Engineer: The target is an IucA/IucC family C-terminal-domain containing protein.

Target sequence: MRGLPDTAASVKQLFGEVCLTFFEIMLRLFRIGLMPEIHGQNCVLIWKNGKIEHILLRDHDSVRLHLPWLTEQGIADPDYQIRPGYSNSLYNETPKKLLFYLQTLGIQVNLYAIIDTLSDTYGIEEPSLWSVLRVQLENAIQSVPFKPDVRREIEQIIFEKPDWPLKLLIKPLLEQSGVPGSMPSGQSRIQNPFLYVDETTIIS

Starting binder: ELVLPIRLTYGGSTLTLTIDDDGEPKVDVEFDENSKSFPLLFFLLFFFLEDNGIDPNSETFKEIFEELIEIYEKRR

In silico complex, binder last:
């Protein structure tokens, strides 16, 4: 009994390493104006000596971008074709809009799915895994060579603003709940998970 | 539908998911010198399975995770 490795500690350490690696990759891409969706084998990154040397997209998938930052890096406009009648999520006019995809898809969808599974499988309290995630996000933000004003804006959006954008997983969530295929309206807001102290007084 | 074997490559490391003769999932990881590859291979496999309809709370998913944690603990 006491001779076994502390599995919960090993799981939390692995999750921290997953978070740090994920955030460093995503934030280094964000610094140059990119925010890919990483799921399965759709995107292959070549990482050597702490630098991204190559990005390989396997299918016709496109990468969300902020073109002014790509231009500053000397990277040419990929000239994506937006089909008539489809929304343009690929060309983002501001870095803030691009960062929303890290907050929604990266954290609220991808990393939270891992948190939920690790909590259920190993009995680890979710707040403990959220604390690990926060620490590694802070570490990743400091490790990426952002310009000072950009780093401050990232920190304000992620840690200081009272709410975050919310991305609903329409199809999988609705099917899990037993509600057939209806489409809720757009993106809504949630309370910032890193500022979660209920200051609301029960007076009303 | 999931097609096996699945191979995920990152940073010179390769993760292979197969089914053994008893129908049980098996995970094999070929590491490069940089052990930092494993966390992202873990991430990629997680979402590859979920994208292919494997329930994260299923027994199959848990068995794969247990193998991944063992590999991680041996290599840490």
């Amino acid at each position: 009994m006491r001779g076994l490795p502390d599995t919960a500690a090993s799981v939390k350490q692995l999750f921290g390493e997953v978070c740090l690696t994920f955030f460093e990759i995503m934030l280094r891409l964000f610094r140059i104006g990119l925010m890919p969706e990483i799921h399965g084998q759709n995107c292959v990154l070549i990482w050597k000596n702490g630098k991204i040397e190559h990005i390989l997209l396997r299918d016709h998938d496109s990468v969300r971008l902020h073109l002014p930052w790509l231009t500053e890096q000397g990277i040419a406009d990929p000239d994506y074709q937006i089909r008539p009648g489809y929304s343009n999520s690929l060309y983002n006019e501001t870095p803030k809009k691009l960062l929303f995809y890290l907050q929604t898809l990266g954290i609220q969808v991808n990393l939270y799915a891992i948190i939920d599974t690790l909590s259920d499988t190993y009995g680890i309290e979710e707040p403990s895994l959220w604390s690990v995630l926060r620490v590694q996000l802070e570490n990743a933000i400091q490790s990426v060579p952002f310009k000072p004003d950009v780093r401050r804006e990232i920190e304000q959006i992620i840690f200081e603003k009272p709410d975050w954008p919310l991305k609903l997983l329409i199809k999988p969530l609705l099917e899990q709940s037993g509600v057939p295929g209806s489409m809720p309206s757009g993106q809504s807001r949630i309370q910032n998970p890193f500022l979660y102290v209920d200051e609301t007084t029960i007076i009303s | 539908e999931l097609v096996l074997p699945i191979r995920l490559t990152y940073g010179g490391s390769t993760l292979t998911l197969t089914i053994d003769d008893d129908g049980e999932p098996k995970v094999d990881v070929e590491f490069d010198e940089n052990s930092k590859s494993f966390p992202l291979l873990f991430f990629l496999l997680f979402f590859f399975l979920e994208d292919n309809g494997i329930d994260p709370n299923s027994e199959t998913f848990k068995e794969i995770f247990e193998e991944l944690i063992e590999i991680y603990e041996k290599r840490r």

Analyst: All structures and binding changes here are computed predictions, unconfirmed by measurement.

Engineer: What's the likely effect of glutamate in place of the binder's Asp51?

Analyst: Likely no real change. Glu51 hydrogen-bonds to target His39 and rests against Gln41, but the start has no reliable pose for comparison. The start remains the working design.

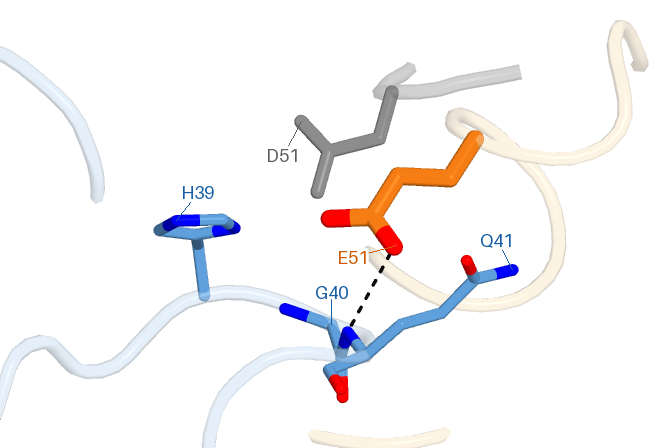
Glutamate in place of Asp51 near target His39 and Gln41, with the old side chain gray, the new orange and target residues blue. Dashes in these pictures mark polar contacts in a single prediction; some don't hold up in repeat predictions, and the text doesn't count them.

Engineer: Do histidine, isoleucine and methionine in place of Arg7, Pro39 and Leu44 weaken or strengthen binding?

Analyst: They weaken predicted binding and are dropped. They alter the first strand and first helix, but neither design docks convincingly, so contacts offer no explanation.

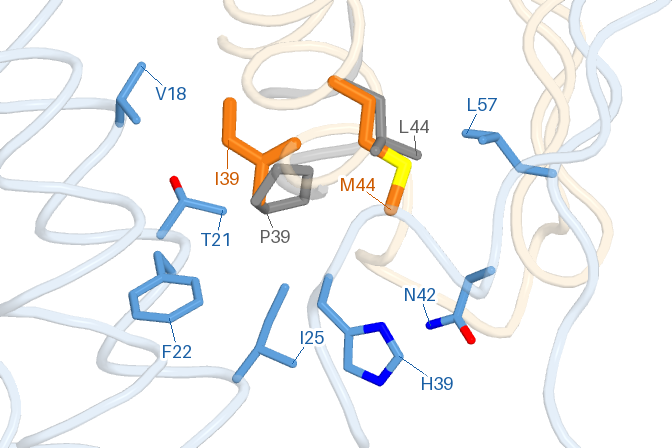
Isoleucine and methionine in place of Pro39 and Leu44, overlaid near target Val18, Phe22 and His39.

Engineer: What's predicted for leucine in place of Phe46 and glutamine in place of Pro56?

Analyst: Decline. With these substitutions in the first helix and following loop, the pose stays uncertain, as does the cause. The working design stands.

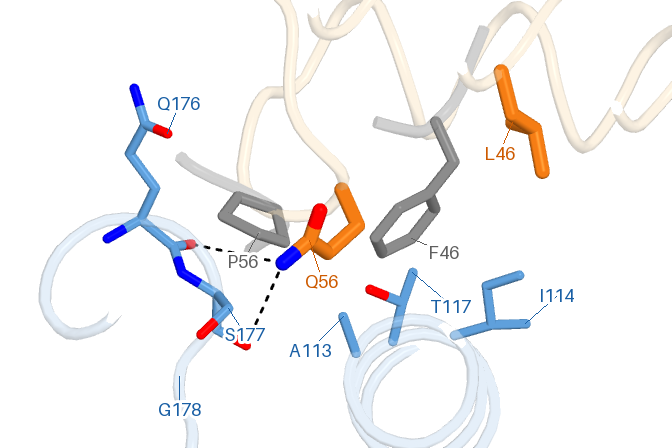
Leucine and glutamine in place of Phe46 and Pro56, near target Ala113, Ile114 and Thr117.

Engineer: What's the likely effect of lysine, histidine and aspartate in place of Pro56, Asn57 and Glu66?

Analyst: Likely a gain in binding, and this becomes the working design. A credible pose emerges: in the loop, Lys56 grazes target Ala113, Asp116 and Thr117, while His57 hydrogen-bonds to target Asp120. On the second helix, Asp66 hydrogen-bonds to target Tyr122. These polar pairings may position the binder, though no substitution earns individual credit.

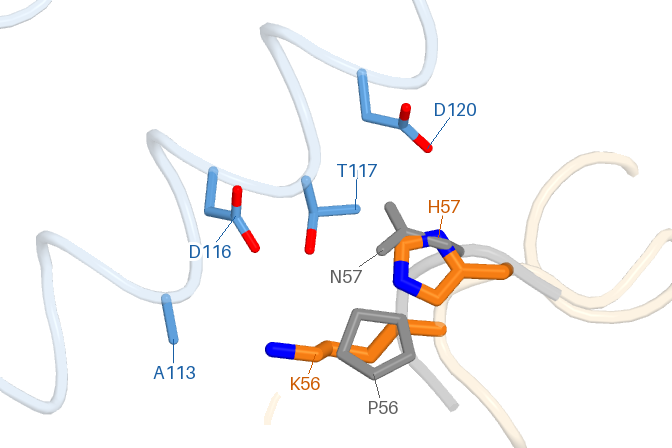
Lysine and histidine in place of Pro56 and Asn57, near target Asp116 and Asp120.

Engineer: Does serine in place of Asp51 weaken or strengthen binding?

Analyst: Neither; predicted binding is steady, and Asp51 stays. The shorter serine loses the hydrogen bond to target His39 and only brushes Gly40, suggesting that bond contributes little.

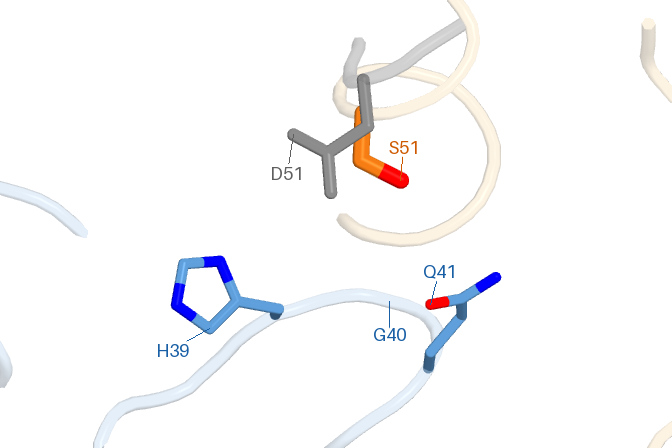
Serine in place of Asp51, near target His39, Gly40 and Gln41.

Engineer: Give me a verdict on the expected result of threonine in place of Tyr72.

Analyst: Decline. From the second helix, Tyr72 lies against target Leu14 and Glu17, hydrogen-bonding to the latter. Threonine hardly reaches either. Tyrosine's long ring and hydroxyl probably suit this partly greasy, partly charged patch, and it stays.

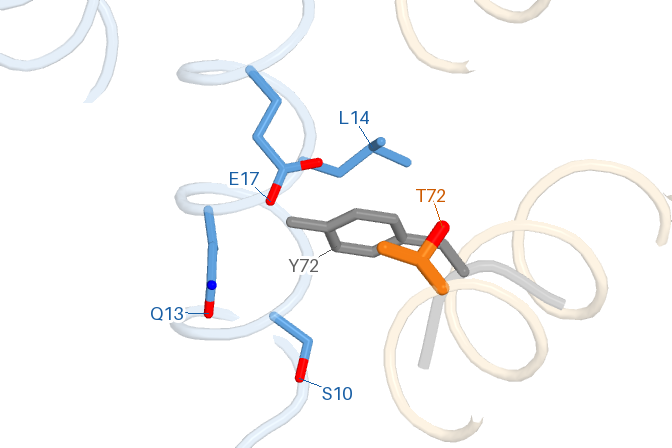
Threonine in place of Tyr72, near target Leu14 and Glu17.

Engineer: What's likely with tyrosine, alanine and glutamate in place of Phe38, Phe47 and Asp51?

Analyst: Likely a large loss in binding, so none is kept. Phe38 covers target Leu14, and Phe47 covers target His39, Asn110, Ala113 and Ile114, whereas the variant has no dependable pose. Since glutamate at 51 is neutral in the starting design, I suspect one or both aromatic substitutions.

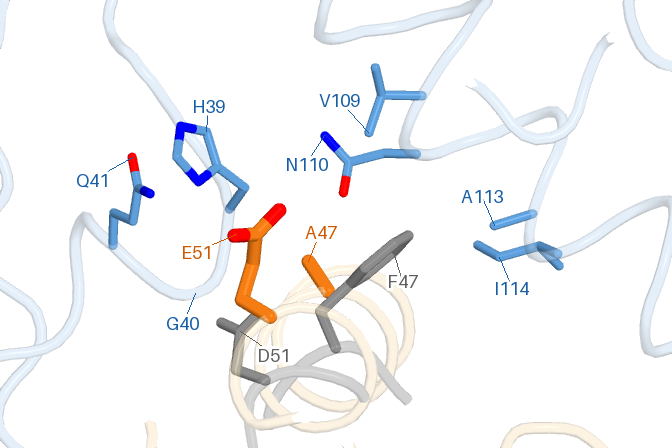
Alanine and glutamate in place of Phe47 and Asp51, near target His39, Asn110 and Ile114.

Engineer: Does phenylalanine in place of both Tyr10 and Arg76 weaken or strengthen binding?

Analyst: It strengthens modelled binding, and both carry forward. On the first strand, Phe10 keeps tyrosine's contact with target Trp47 and adds Leu45, perhaps suiting those nonpolar neighbours better without the hydroxyl. Phe76 gives up arginine's hydrogen bonds to target Ser10 and Gln13 and finds no lasting partner. Elsewhere, Lys56 gains a salt bridge to target Asp116, so the source of the gain is unclear.

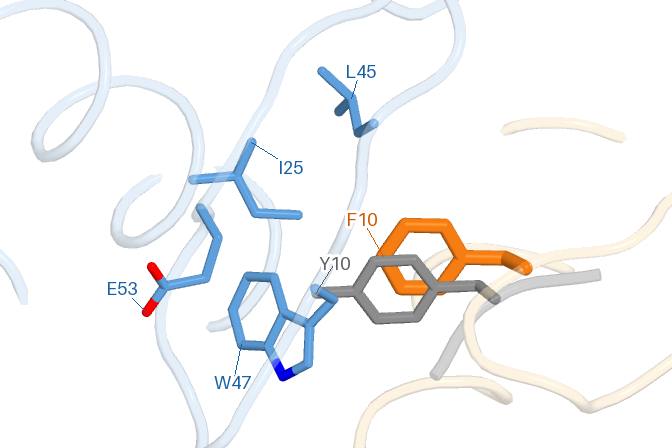
Phenylalanine in place of Tyr10, near target Leu45 and Trp47.

Engineer: What's the prediction for proline in place of Leu8?

Analyst: Decline, and a steep one. Leu8 only skims target Gln41, yet with proline the pose becomes uncertain. Proline lacks a backbone amide hydrogen and may disrupt the strand. Leucine stays.

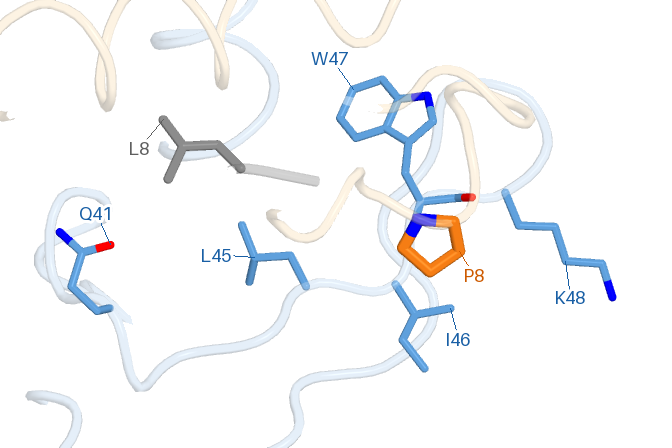
Proline in place of Leu8, overlaid near target Gln41, Leu45 and Trp47.

Engineer: What's the likely effect of serine in place of Phe43 and tryptophan in place of Leu44?

Analyst: Likely a large loss, and both are dropped. Phe43 reaches from the first helix in among target Val18, Phe22, Ile38, Asn110 and Ile114; serine just grazes Val18 and Ile114. Trp44 meets target Gly40, replacing leucine's faint contact with Ile38 and His39. Emptying a mostly hydrophobic pocket is a plausible cause, though tryptophan's bulk could contribute.

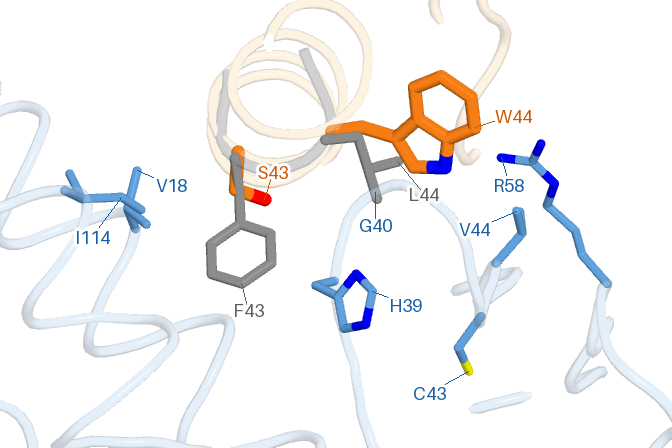
Serine and tryptophan in place of Phe43 and Leu44, near target Val18, Gly40 and Ile114.

Engineer: Does leucine in place of Phe65 weaken or strengthen binding?

Analyst: It's predicted to strengthen it, and joins the working design. Phenylalanine hardly touches target Tyr122, while leucine settles against Thr121. The smaller side chain may seat the second helix better, since Lys62 gains a salt bridge to target Asp120 and Ile69 now meets target Tyr122.

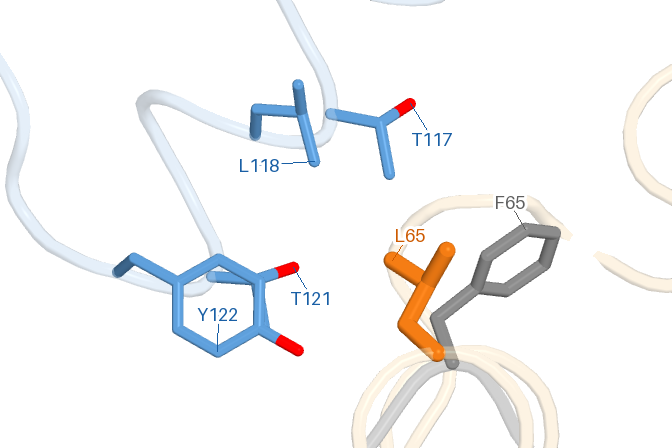
Leucine in place of Phe65, near target Thr121 and Tyr122.

Engineer: Sum up the prediction for glutamine in place of Phe46 and isoleucine in place of Asp66.

Analyst: A sharp decline, so neither is kept. Phe46 spans target Ala113, Ile114 and Thr117; glutamine keeps Ile114 and hydrogen-bonds to Thr117, but offers less nonpolar surface. Ile66 touches target Thr121 and forfeits aspartate's hydrogen bonds to Tyr122. Either loss could be responsible.

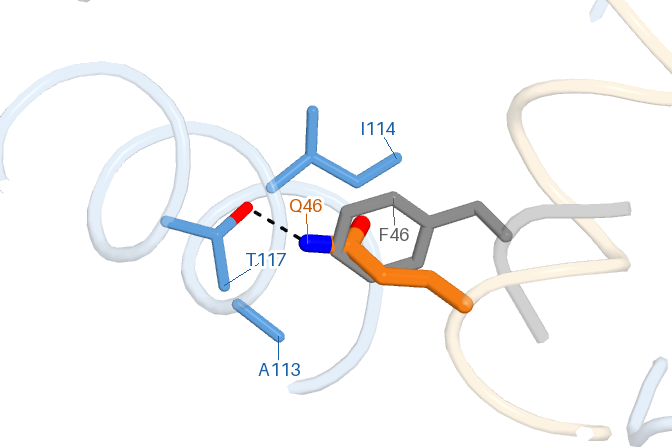
Glutamine in place of Phe46, near target Ala113, Ile114 and Thr117.

Engineer: What's likely with serine, arginine and lysine in place of Asp32, Lys36 and Glu73?

Analyst: Likely a gain in binding, and all three carry forward. Loop positions 32 and 36 make no lasting target contact before or after. Lys73, on the second helix, still lies against target Ser10 but trades glutamate's hydrogen bond there for a salt bridge to target Asp6. Glu59 also pairs with target Arg2. Reversing the charge near an aspartate plausibly helps, though it isn't tested alone.

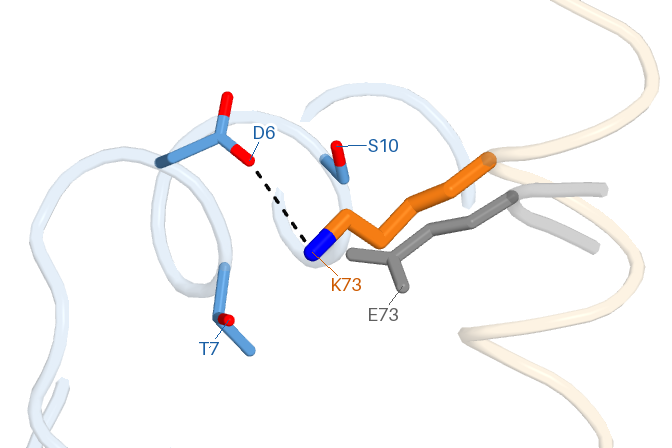
Lysine in place of Glu73, near target Asp6 and Ser10.

Engineer: Does proline in place of Thr9 weaken or strengthen binding?

Analyst: It weakens computed binding, so threonine stays. Neither residue holds a target contact, which suggests that proline disturbs the binder's own strand.

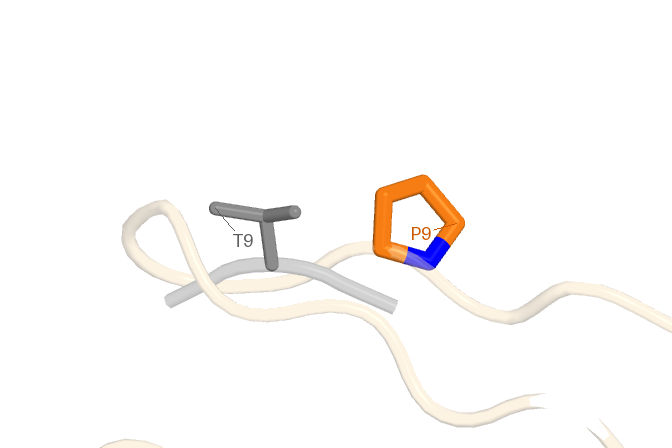
Proline in place of Thr9, with no target residue close enough to show.

Engineer: What change is expected from glutamine in place of Phe47 and glutamate in place of Asp51?

Analyst: None, essentially, so the working design stands. Gln47 keeps target Asn110 but loses Ala113 and Ile114. Glu51 leans on target His39 instead of hydrogen-bonding to the Gly40 backbone. New contacts, Phe43 with target Leu111 and Leu44 with target His39, may compensate.

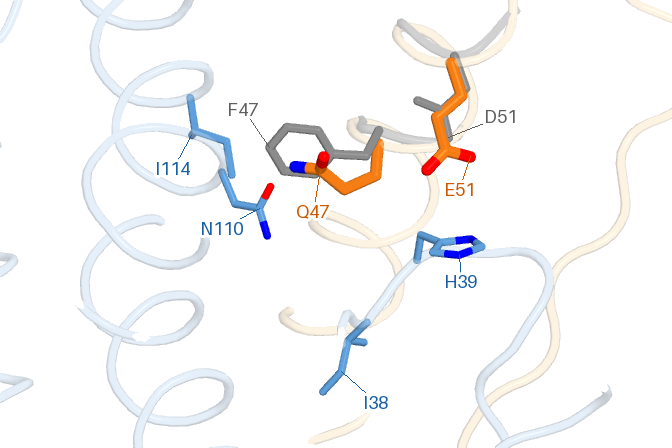
Glutamine and glutamate in place of Phe47 and Asp51, overlaid near target His39, Asn110 and Ile114.

Engineer: What's the likely effect of isoleucine in place of Phe46 and methionine in place of Ile69?

Analyst: Likely a large loss, and both are dropped. Of phenylalanine's contacts, Ile46 retains only a light touch on target Ile114. Met69 keeps target Val11 and Tyr122 and adds Ser10 and Leu14, but His57 loses its hydrogen bond to target Asp120, and Glu59 its salt bridge to target Arg2. The missing ring may be the cause, or methionine may shift the second helix.

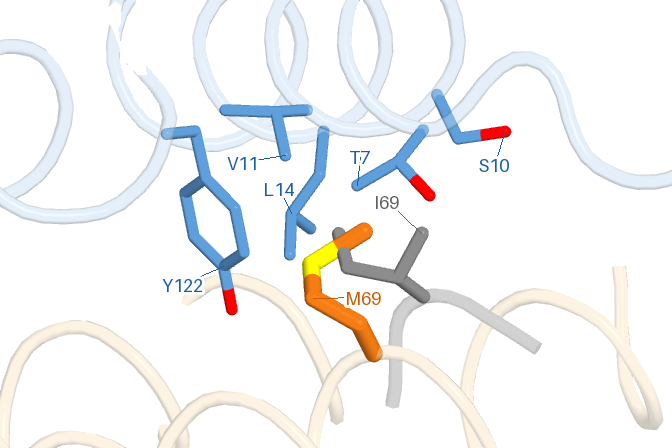
Methionine in place of Ile69, near target Val11, Leu14 and Tyr122.

Engineer: Which design comes out best overall?

Analyst: The working design, predicted to bind far better than the start and with a confident interface. It carries Phe10, Ser32, Arg36, Lys56, His57, Leu65, Asp66, Lys73 and Phe76.

Its sequence: ELVLPIRLTFGGSTLTLTIDDDGEPKVDVEFSENSRSFPLLFFLLFFFLEDNGIDKHSETFKEILDELIEIYKKRF

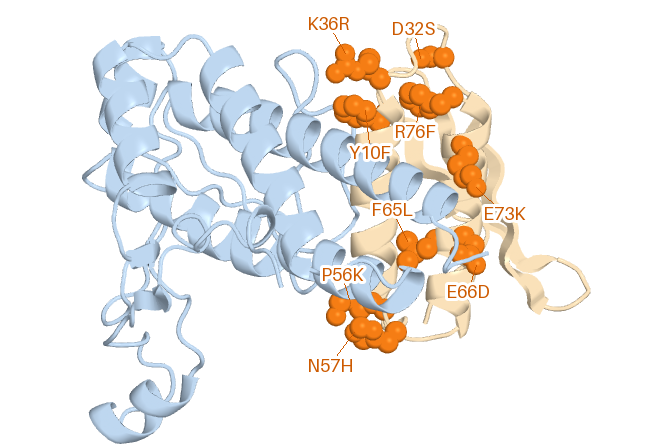
The final complex, with the target pale blue, the binder pale orange and side chains that differ from the start as orange spheres.

Engineer: What does this target want from a binder?

Analyst: The predictions favor an aromatic face on the first helix: Phe43 in the pocket around target Val18, Phe22 and Ile114, Phe46 across target Ala113, Ile114 and Thr117, and Phe38 and Phe42 on target Leu14. Position 51 is permissive, and 47 accepts glutamine alongside Glu51.

On the second helix, they favor aliphatic Leu65 and Ile69 by target Tyr122, and tyrosine at 72 reaching target Glu17. Complementary polar groups surround these: Lys56, His57 and Lys62 face target Asp116 and Asp120, Lys73 faces target Asp6, and Glu59 and Asp66 pair with target Arg2, with Asp66 also hydrogen-bonding to target Tyr122.

They disfavor proline at strand positions 8 and 9, and a short side chain such as threonine at 72. Every variant replacing Phe43 or Phe46 also fares worse, though always with another substitution present, so keeping both rings is the safer choice.